# Side-chain requirements of a minibinder against ribosome-binding factor A

Ribosome-binding factor A is a bacterial protein that assists maturation of the small ribosomal subunit. The target here comes from Cyanophyceae, and the site spans a set of β-strands and neighboring helices, where exposed hydrophobic side chains lie beside polar and charged ones.

Target sequence: MATTRRVARVAELIKREVSNMLLKDIKDDRVGMGMVSVTDAELSGDLQHVKIFVSIYGTEEARAQTMEALASATGFIKREVGQRLSLRRVPEVVFHEDRSFERGVKVLSLINQLSREREERESTAEEKESNSSD

The starting design is a helical minibinder of 67 residues: SLKEIIKELYDIAQKLAQENGINLELFQFLEKIKDPEDKFMGVLFVLFLILKEIAKQEKRKEEEENQ

In silico complex, binder last:
């Protein structure tokens, strides 16, 4: 059983190594475009499983293709992590998509739509008030 | 203008990344974007990632201080 401090430290090391691999070492058109970023890594307490969260910039189709490419690359990534960090037992790697940016963009779009609707109501109210005054 | 806003946000993001030890290679894909509206969204994406990382670094510092 590993301590919470050790689990967090190893998770951070894995996060940094996978980030470097995605930026520099993977030569897949779906992944190596610099549009993929590792945002978090969650390592299990027994050090046998790691969830790697990625944010992807692009269309829904490009995101799906990227996730498929990452899934195909998990064996290579696991092997490289083990070698670069000199791990005796290398955790199984699973990729998860971090969609928080897309959720933020959707919220901003809603705020903009509500602001435009308010301006339209205010413009309509001004026309009615002006017509009434006449 | 949109071009001026993109430049200002890019400069802010780059400064934040440098001050917080965040890898500047994150910015490389922005050079490939030609359309100003797409580039604006790309800069927002990068800034968002930097802010998330800073928040995580602050949380780790608090945990280390409590231990």
């Amino acid at each position: 059983m590993a301590t919470t401090r050790r689990v967090a430290r190893v998770a951070e090391l894995i996060k940094r190594e996978v980030s470097n691999m995605l930026l520099k070492d993977i030569k897949d058109d779906r992944v190596g475009m610099g549009m993929v970023s590792v945002t978090d890594a969650e390592l299990s307490g027994d050090l046998q499983h790691v969830k790697i969260f990625v944010s992807i910039y692009g269309t829904e189709e490009a995101r799906a293709q990227t996730m498929e490419a990452l899934a195909s690359a998990t064996g290579f990534i696991k092997r490289e992590v083990g070698q670069r960090l000199s791990l005796r037992r290398v955790p199984e790697v699973v990729f998860h998509e971090d969609r928080s940016f897309e959720r933020g963009v959707k919220v901003l779009s809603l705020i903009n739509q509500l602001s435009r609707e308010r301006e339209e109501r205010e413009s309509t109210a001004e026309e009615k008030e002006s017509n009434s005054s006449d | 203008s949109l071009k001026e806003i993109i430049k200002e946000l890019y400069d802010i993001a780059q400064k934040l990344a440098q001050e917080n030890g965040i890898n500047l290679e994150l910015f490389q894909f922005l050079e490939k974007i030609k359309d100003p509206e797409d580039k604006f969204m790309g800069v927002l994406f990068v800034l968002f990632l930097i802010l998330k990382e800073i928040a995580k670094q602050e949380k780790r510092k608090e945990e280390e201080e409590n231990q």

All structures and binding outcomes described here are computed predictions, not measurements.

The binder's third helix supplies most of the starting interface. Its M41, L44, F45 and F48 cover the surface around target Y57 and F101, while K52, E53, K56 and R60 face charged target residues. From the second helix, F29 reaches target M35 and Y57. Each mutant is made from the best design so far and compared with it, and all changes are to the binder.

## 1. F48L+R60L

F48L+R60L comes out behind the starting design in the prediction. In the third helix, F48 originally rests against target S100 and F101, and R60 forms a salt bridge with target E12 while lying near the like-charged R16. The leucines remove an aromatic ring and a positive charge. The mutant cannot be placed reliably on the target, so its contacts are unknown, and neither change can be blamed alone.

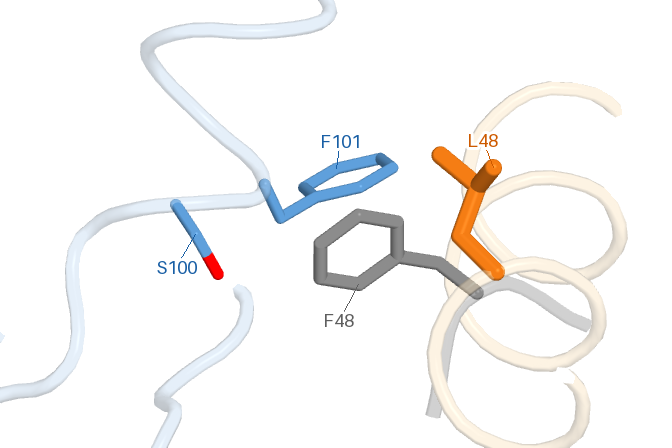
F48L beside target S100 and F101, with the mutant laid onto the earlier pose (old side chain gray, new one orange, target residues blue). Only one of the repeated predictions is pictured each time, with dashes for its possible hydrogen bonds; only those that persist from model to model count as bonds in the text.

## 2. E25D+L49M

The prediction is essentially unchanged by E25D+L49M, and the starting design is retained. In the second helix, E25 only grazes target L23 and K24, whereas aspartate settles against L23. In the third, methionine keeps the contact of L49 with target S37 and extends to S55. Binder F29 meanwhile loses target Y57, which may offset the added packing.

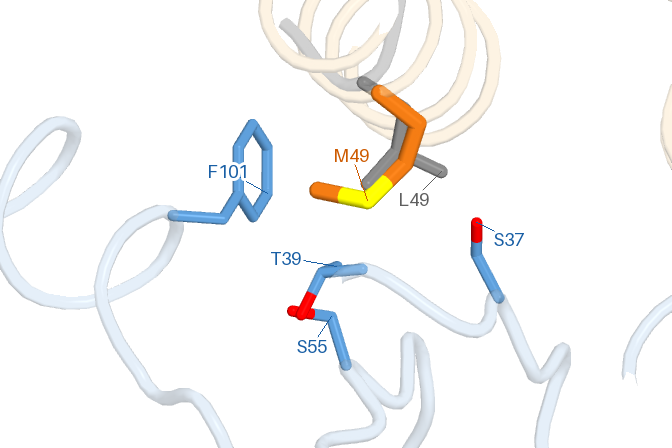
L49M with target S37, T39, S55 and F101.

## 3. L44P+F45Q

L44P+F45Q produces a large predicted loss and is discarded. Both original residues touch target F101, and F45 also covers the target strand at S55, I56 and Y57. No dependable bound arrangement emerges for the mutant. Proline probably disrupts the third helix, and glutamine puts a polar amide on a largely hydrophobic surface, so either could be responsible.

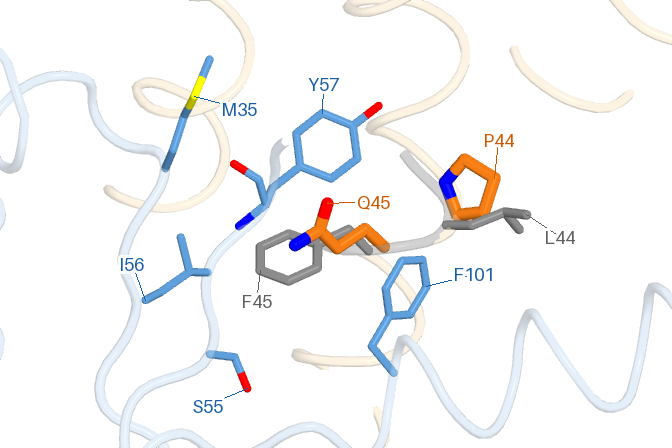
L44P+F45Q superimposed on the earlier pose, with target M35, S55, I56, Y57 and F101.

## 4. F45W

F45W is computed to be favorable, and this mutant becomes the best design so far. Tryptophan preserves the contacts of phenylalanine with target S55, I56, Y57 and F101, reaches further to M35 and S37, and forms a hydrogen bond to S55. The indole appears well matched to this mixed surface, since its broad face can span neighboring strands while its NH can donate to a polar partner.

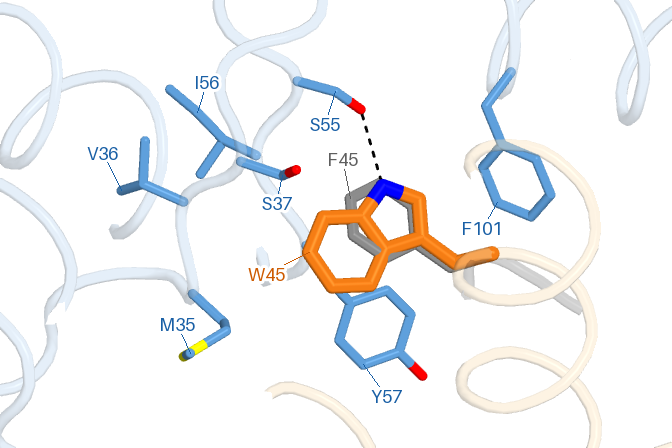
F45W among target M35, V36, S37, S55, I56, Y57 and F101.

## 5. F48I

With F48I, the design comes out far behind in the prediction, so phenylalanine stays. Isoleucine still touches target F101 but gives up S100. Hydrophobicity alone seems insufficient at this point on the third helix, where a short, β-branched side chain probably cannot reproduce the reach and flat face of an aromatic ring.

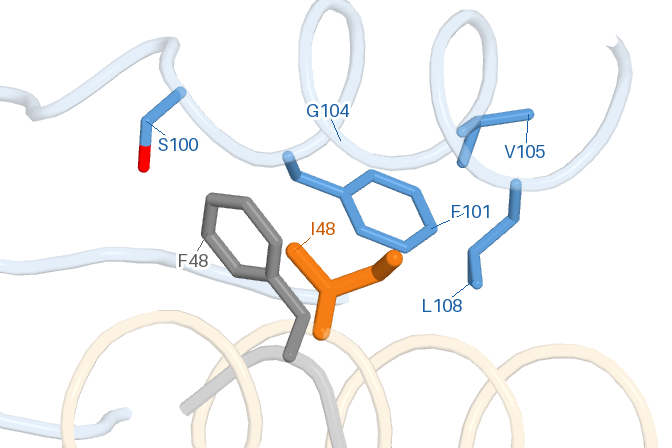
F48I facing target S100, F101, G104, V105 and L108.

## 6. E25N+E53Y

E25N+E53Y is computed to be neutral and is not carried forward. E25, which lies against target L23 in the best design so far, becomes an asparagine that only brushes it, while binder N23 picks up that contact. Tyrosine at position 53 finds no stable partner, giving up a salt bridge to target K15 but also removing a negative charge near target E12. These effects may cancel. Hydrogen bonds from binder K56 to the target T39 backbone and from binder Q67 to target R5 also disappear without evident net cost.

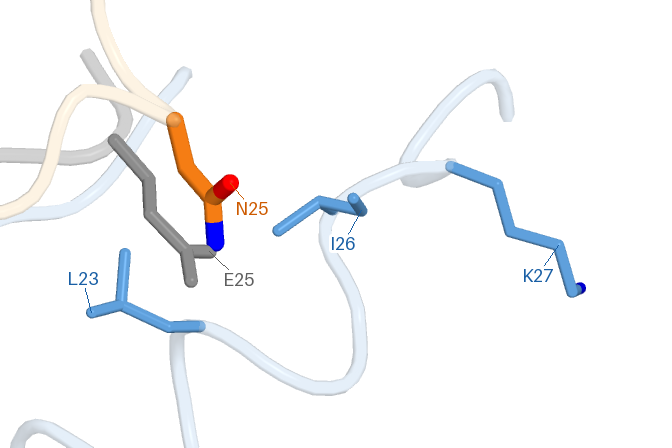
E25N near target L23, I26 and K27.

## 7. W45Y+E53Q

A large predicted loss follows from W45Y+E53Q, and both changes are dropped. The mutant's placement is too uncertain for contacts to be assigned. Tyrosine may fail to reproduce the indole's coverage of the target strands and its hydrogen bond to S55, while glutamine cannot form the salt bridge to target K15. Since mutant 6 tolerates losing that bridge, position 45 is the likelier cause, although it is not isolated here.

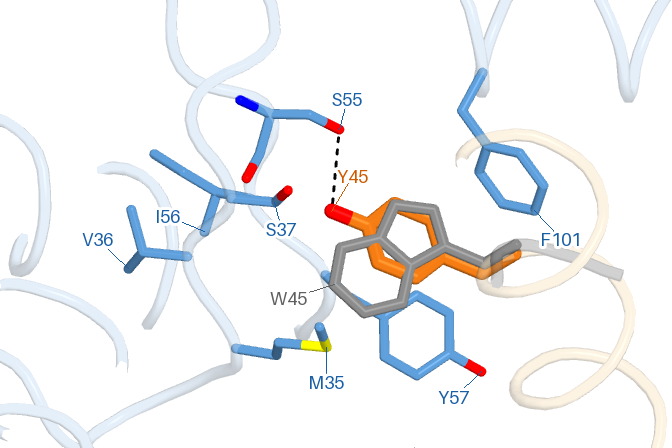
W45Y with target M35, V36, S37, S55, I56, Y57 and F101.

## 8. F29I

F29I is computed to be unfavorable and is set aside. From the second helix, phenylalanine spans target M35 and Y57; isoleucine keeps M35 but exchanges Y57 for target L23. Elsewhere, binder M41 loses target V105, binder G42 loses its backbone hydrogen bond to target Y57, and binder Q67 loses its bond to target R5. The spread of these effects suggests that the β-branched residue alters how the binder sits.

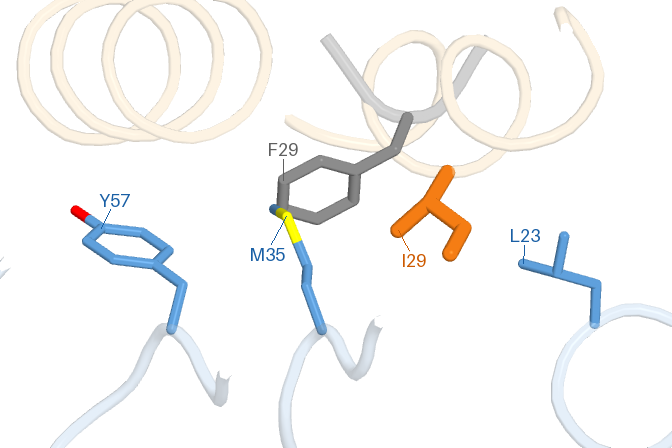
F29I beside target L23, M35 and Y57.

## 9. E53D

E53D leaves the prediction about level, and glutamate is retained. The shorter aspartate preserves the salt bridge to target K15 and no longer lies close to target E12. Relieving that repulsion brings no apparent benefit, which suggests that this third-helix position has little influence.

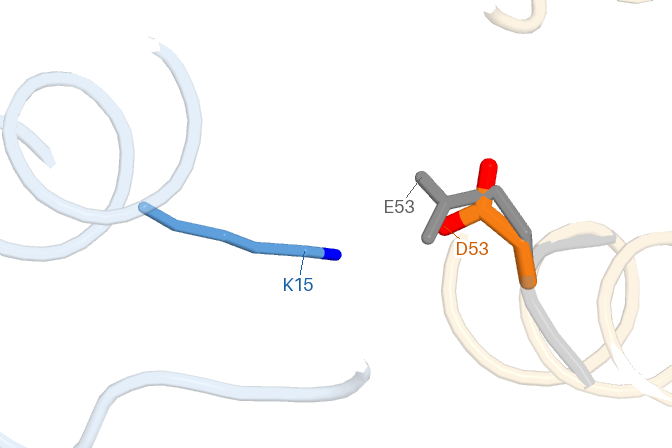
E53D opposite target K15.

## 10. L44A+K52I

The mutant L44A+K52I comes out behind in the prediction and is not kept. Alanine at position 44 still touches target F101. Isoleucine at position 52, however, has no lasting contact to replace the lysine's salt bridge with target D98 and hydrogen bond to S100. Losing these polar interactions is a plausible cause, though the smaller side chain at position 44 may contribute.

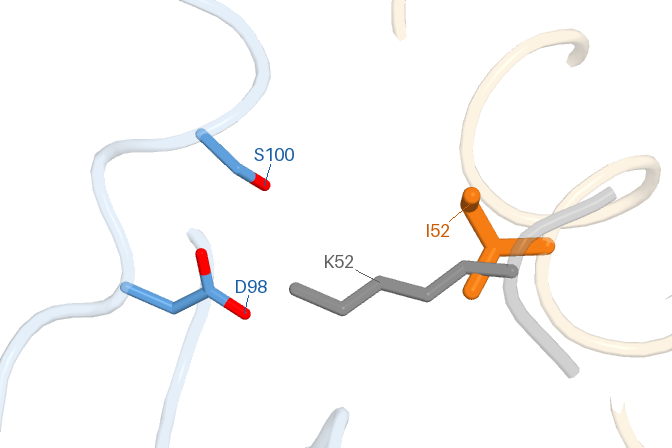
K52I with target D98 and S100.

## 11. F48Y+K52R

F48Y+K52R gives neither a predicted gain nor a loss, so the best design so far still carries only F45W. Tyrosine maintains the packing against target S100 and F101 and adds a hydrogen bond to S100. Arginine preserves the lysine's interactions with target D98 and S100 and also reaches T39, while binder D38 gains packing against target Y57. The pair is probably tolerated because it conserves the ring and the positive charge.

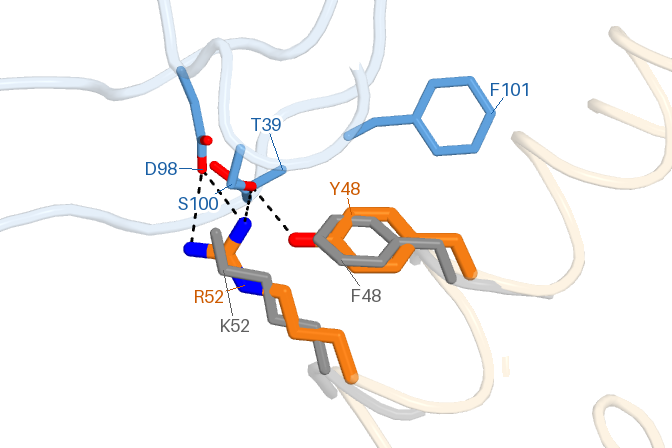
F48Y+K52R alongside target T39, D98, S100 and F101.

## 12. D38S

D38S results in a predicted loss, and aspartate remains. Early in the third helix, D38 engages target Y57 through a backbone hydrogen bond and, in the best design so far, through its side chain too. Serine keeps only the backbone bond, perhaps because its short hydroxyl cannot stand in for the carboxylate. A new contact between binder F29 and target G34 apparently does not compensate.

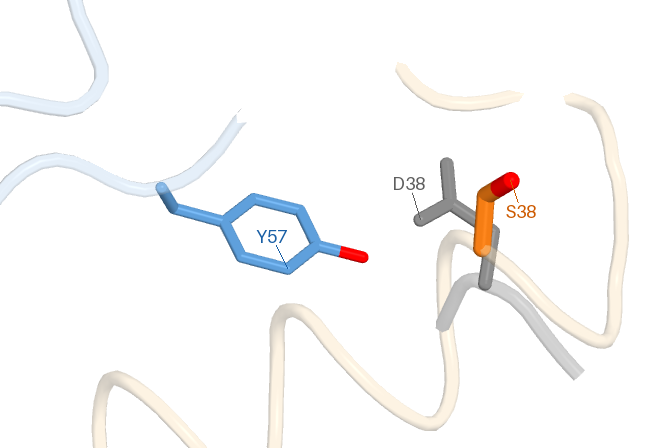
D38S next to target Y57.

## 13. G42A

G42A comes out ahead in the prediction and joins F45W in the best design so far. The backbone hydrogen bond to target Y57 persists, and the new methyl group lies against that same tyrosine. Alanine plausibly fills a small gap left by glycine. It also has a higher helical propensity, which may steady the third helix.

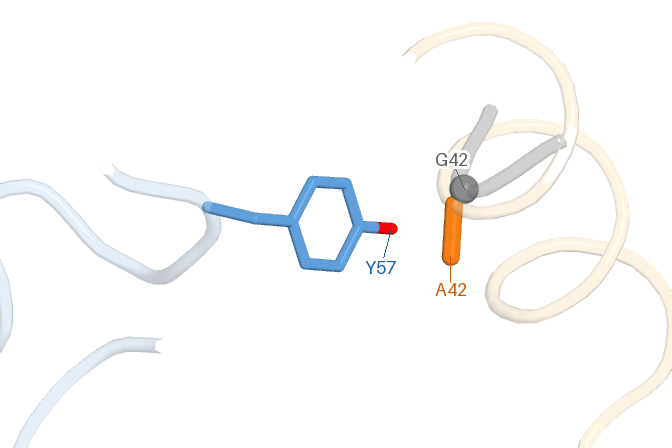
G42A next to target Y57.

## 14. F29L

The computed effect of F29L is negligible, and phenylalanine is kept. Like isoleucine, leucine touches target L23 and M35 and leaves Y57. Binder I33 gains target M35, binder W45 gains target V36, and binder K32 approaches the like-charged target K27. Binder L26 loses target M35, and binder A42 loses its backbone bond to target Y57. Since both aliphatic residues give up Y57, that contact alone is unlikely to explain the loss with F29I. Side-chain shape, or the presence of A42, may make the difference.

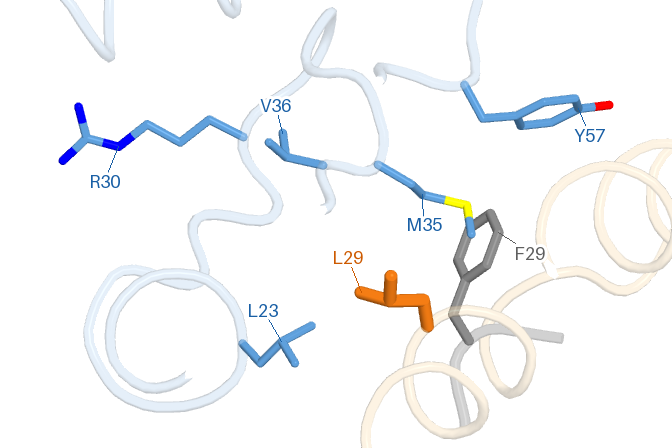
F29L among target L23, R30, M35, V36 and Y57.

## 15. L26Y+F29W

L26Y+F29W is computed to be unfavorable and goes no further. In the second helix, L26 contacts target L23 and M35, whereas tyrosine contacts S19 and L23. Tryptophan at position 29 keeps the phenylalanine's partners, target M35 and Y57. Reduced coverage of M35 or crowding by the enlarged side chains could explain the result, but their effects cannot be separated.

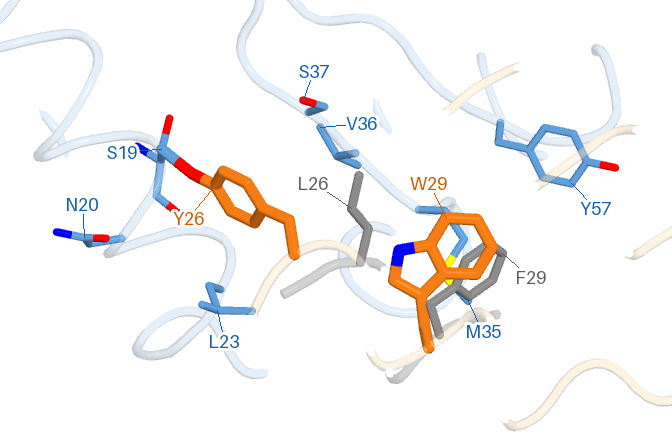
L26Y+F29W with target S19, N20, L23, M35, V36, S37 and Y57.

## 16. R60K

R60K makes no appreciable difference to the prediction and is not adopted. In the best design so far, this arginine late in the third helix only skims target E12, while lysine forms a salt bridge with it. An ion pair at the edge of an interface competes with water, which may be why it adds so little.

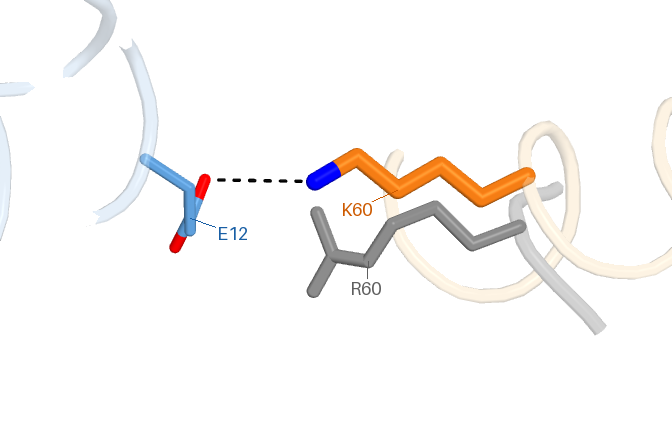
R60K opposite target E12.

## 17. L49S

L49S brings a predicted loss, so leucine is retained. L49 makes only glancing contact with target S37, T39 and S55, and serine keeps just a light touch on S37. Binder F29 loses target Y57, although binder N23 gains a hydrogen bond to target N20 and binder W45 gains target V36. These contacts explain little. Given that methionine is tolerated in mutant 2, nonpolar bulk here may shield the strand surface beside W45.

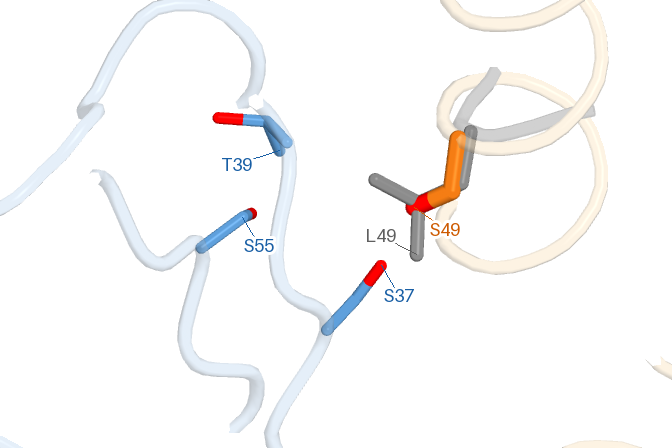
L49S facing target S37, T39 and S55.

## 18. E25A+K56Q

E25A+K56Q yields a predicted gain, and both changes enter the best design so far. Alanine maintains the contact of position 25 with target L23 without placing a charge beside it. At position 56, glutamine preserves the hydrogen bond to the target T39 backbone and replaces a like-charge approach to target K15 with a hydrogen bond. Binder K52 gains packing against target T39 but loses its bond to S100, and binder R60 moves near target K15. Relief of repulsion at position 56 is a reasonable explanation, but neither change is tested alone.

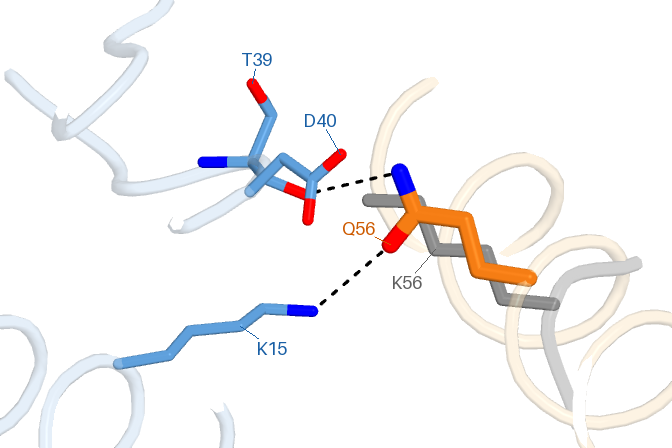
K56Q with target K15, T39 and D40.

## 19. L49E

L49E is computed to be strongly unfavorable and is rejected. Where leucine lightly touches target S37, T39 and S55, glutamate presses against S37 and forms hydrogen bonds to both serines. At the same time, binder L26 loses target L23 and M35, and binder F29 loses target Y57. The new bonds probably cannot repay the cost of partly burying a carboxylate and loosening the second helix's contacts.

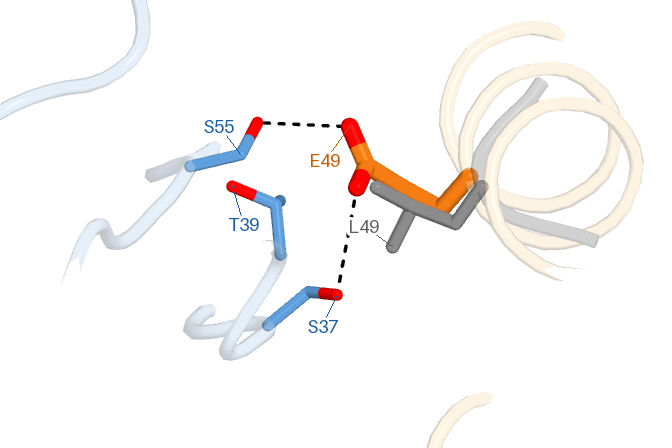
L49E facing target S37, T39 and S55.

## The resulting design and the target's preferences

The best design overall is E25A+G42A+F45W+K56Q. It comes out far ahead of the starting design in the prediction, and its interface is modelled with confidence.

Final sequence: SLKEIIKELYDIAQKLAQENGINLALFQFLEKIKDPEDKFMAVLWVLFLILKEIAQQEKRKEEEENQ

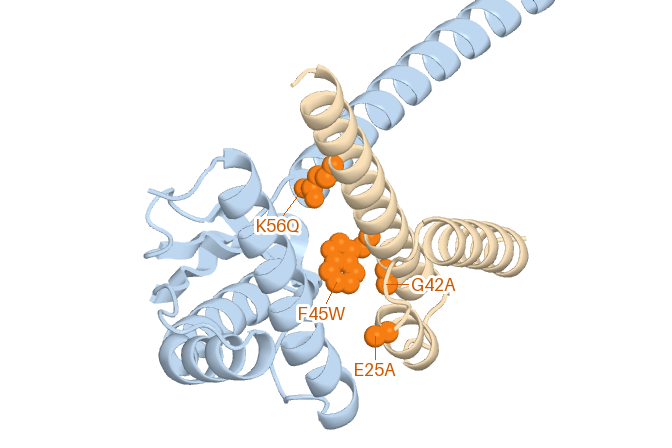
The final complex, with the target pale blue, the binder pale orange and side chains that differ from the start as orange spheres.

The predictions favor an aromatic core on the binder's third helix. Tryptophan at position 45 spans the target surface formed by M35, S37, S55, I56, Y57 and F101, and an aromatic ring at position 48 covers target S100 and F101. Around target Y57, they favor aspartate at binder position 38 and alanine at 42, with binder M41 and L44 completing the packing against target F101. Binder position 49 does best with a sizeable nonpolar residue such as leucine. On the second helix, leucine at 26 and phenylalanine or leucine at 29 suit the patch around target L23 and M35.

At the polar end, the predictions favor a positive residue at binder position 52, opposite target D98. Glutamine at 56, beside target K15, is favored together with alanine at 25. Binder positions 53 and 60 appear more permissive.

The changes to avoid, on this computed evidence, are β-branching at binder positions 29 and 48, serine at 38, and a small polar or acidic residue at 49. Paired changes also cast doubt on proline within the third helix, glutamine or tyrosine at 45, and larger rings at both 26 and 29. Extra hydrogen bonds and salt bridges do not by themselves ensure a predicted gain, and they appear useful only when the hydrophobic packing is preserved.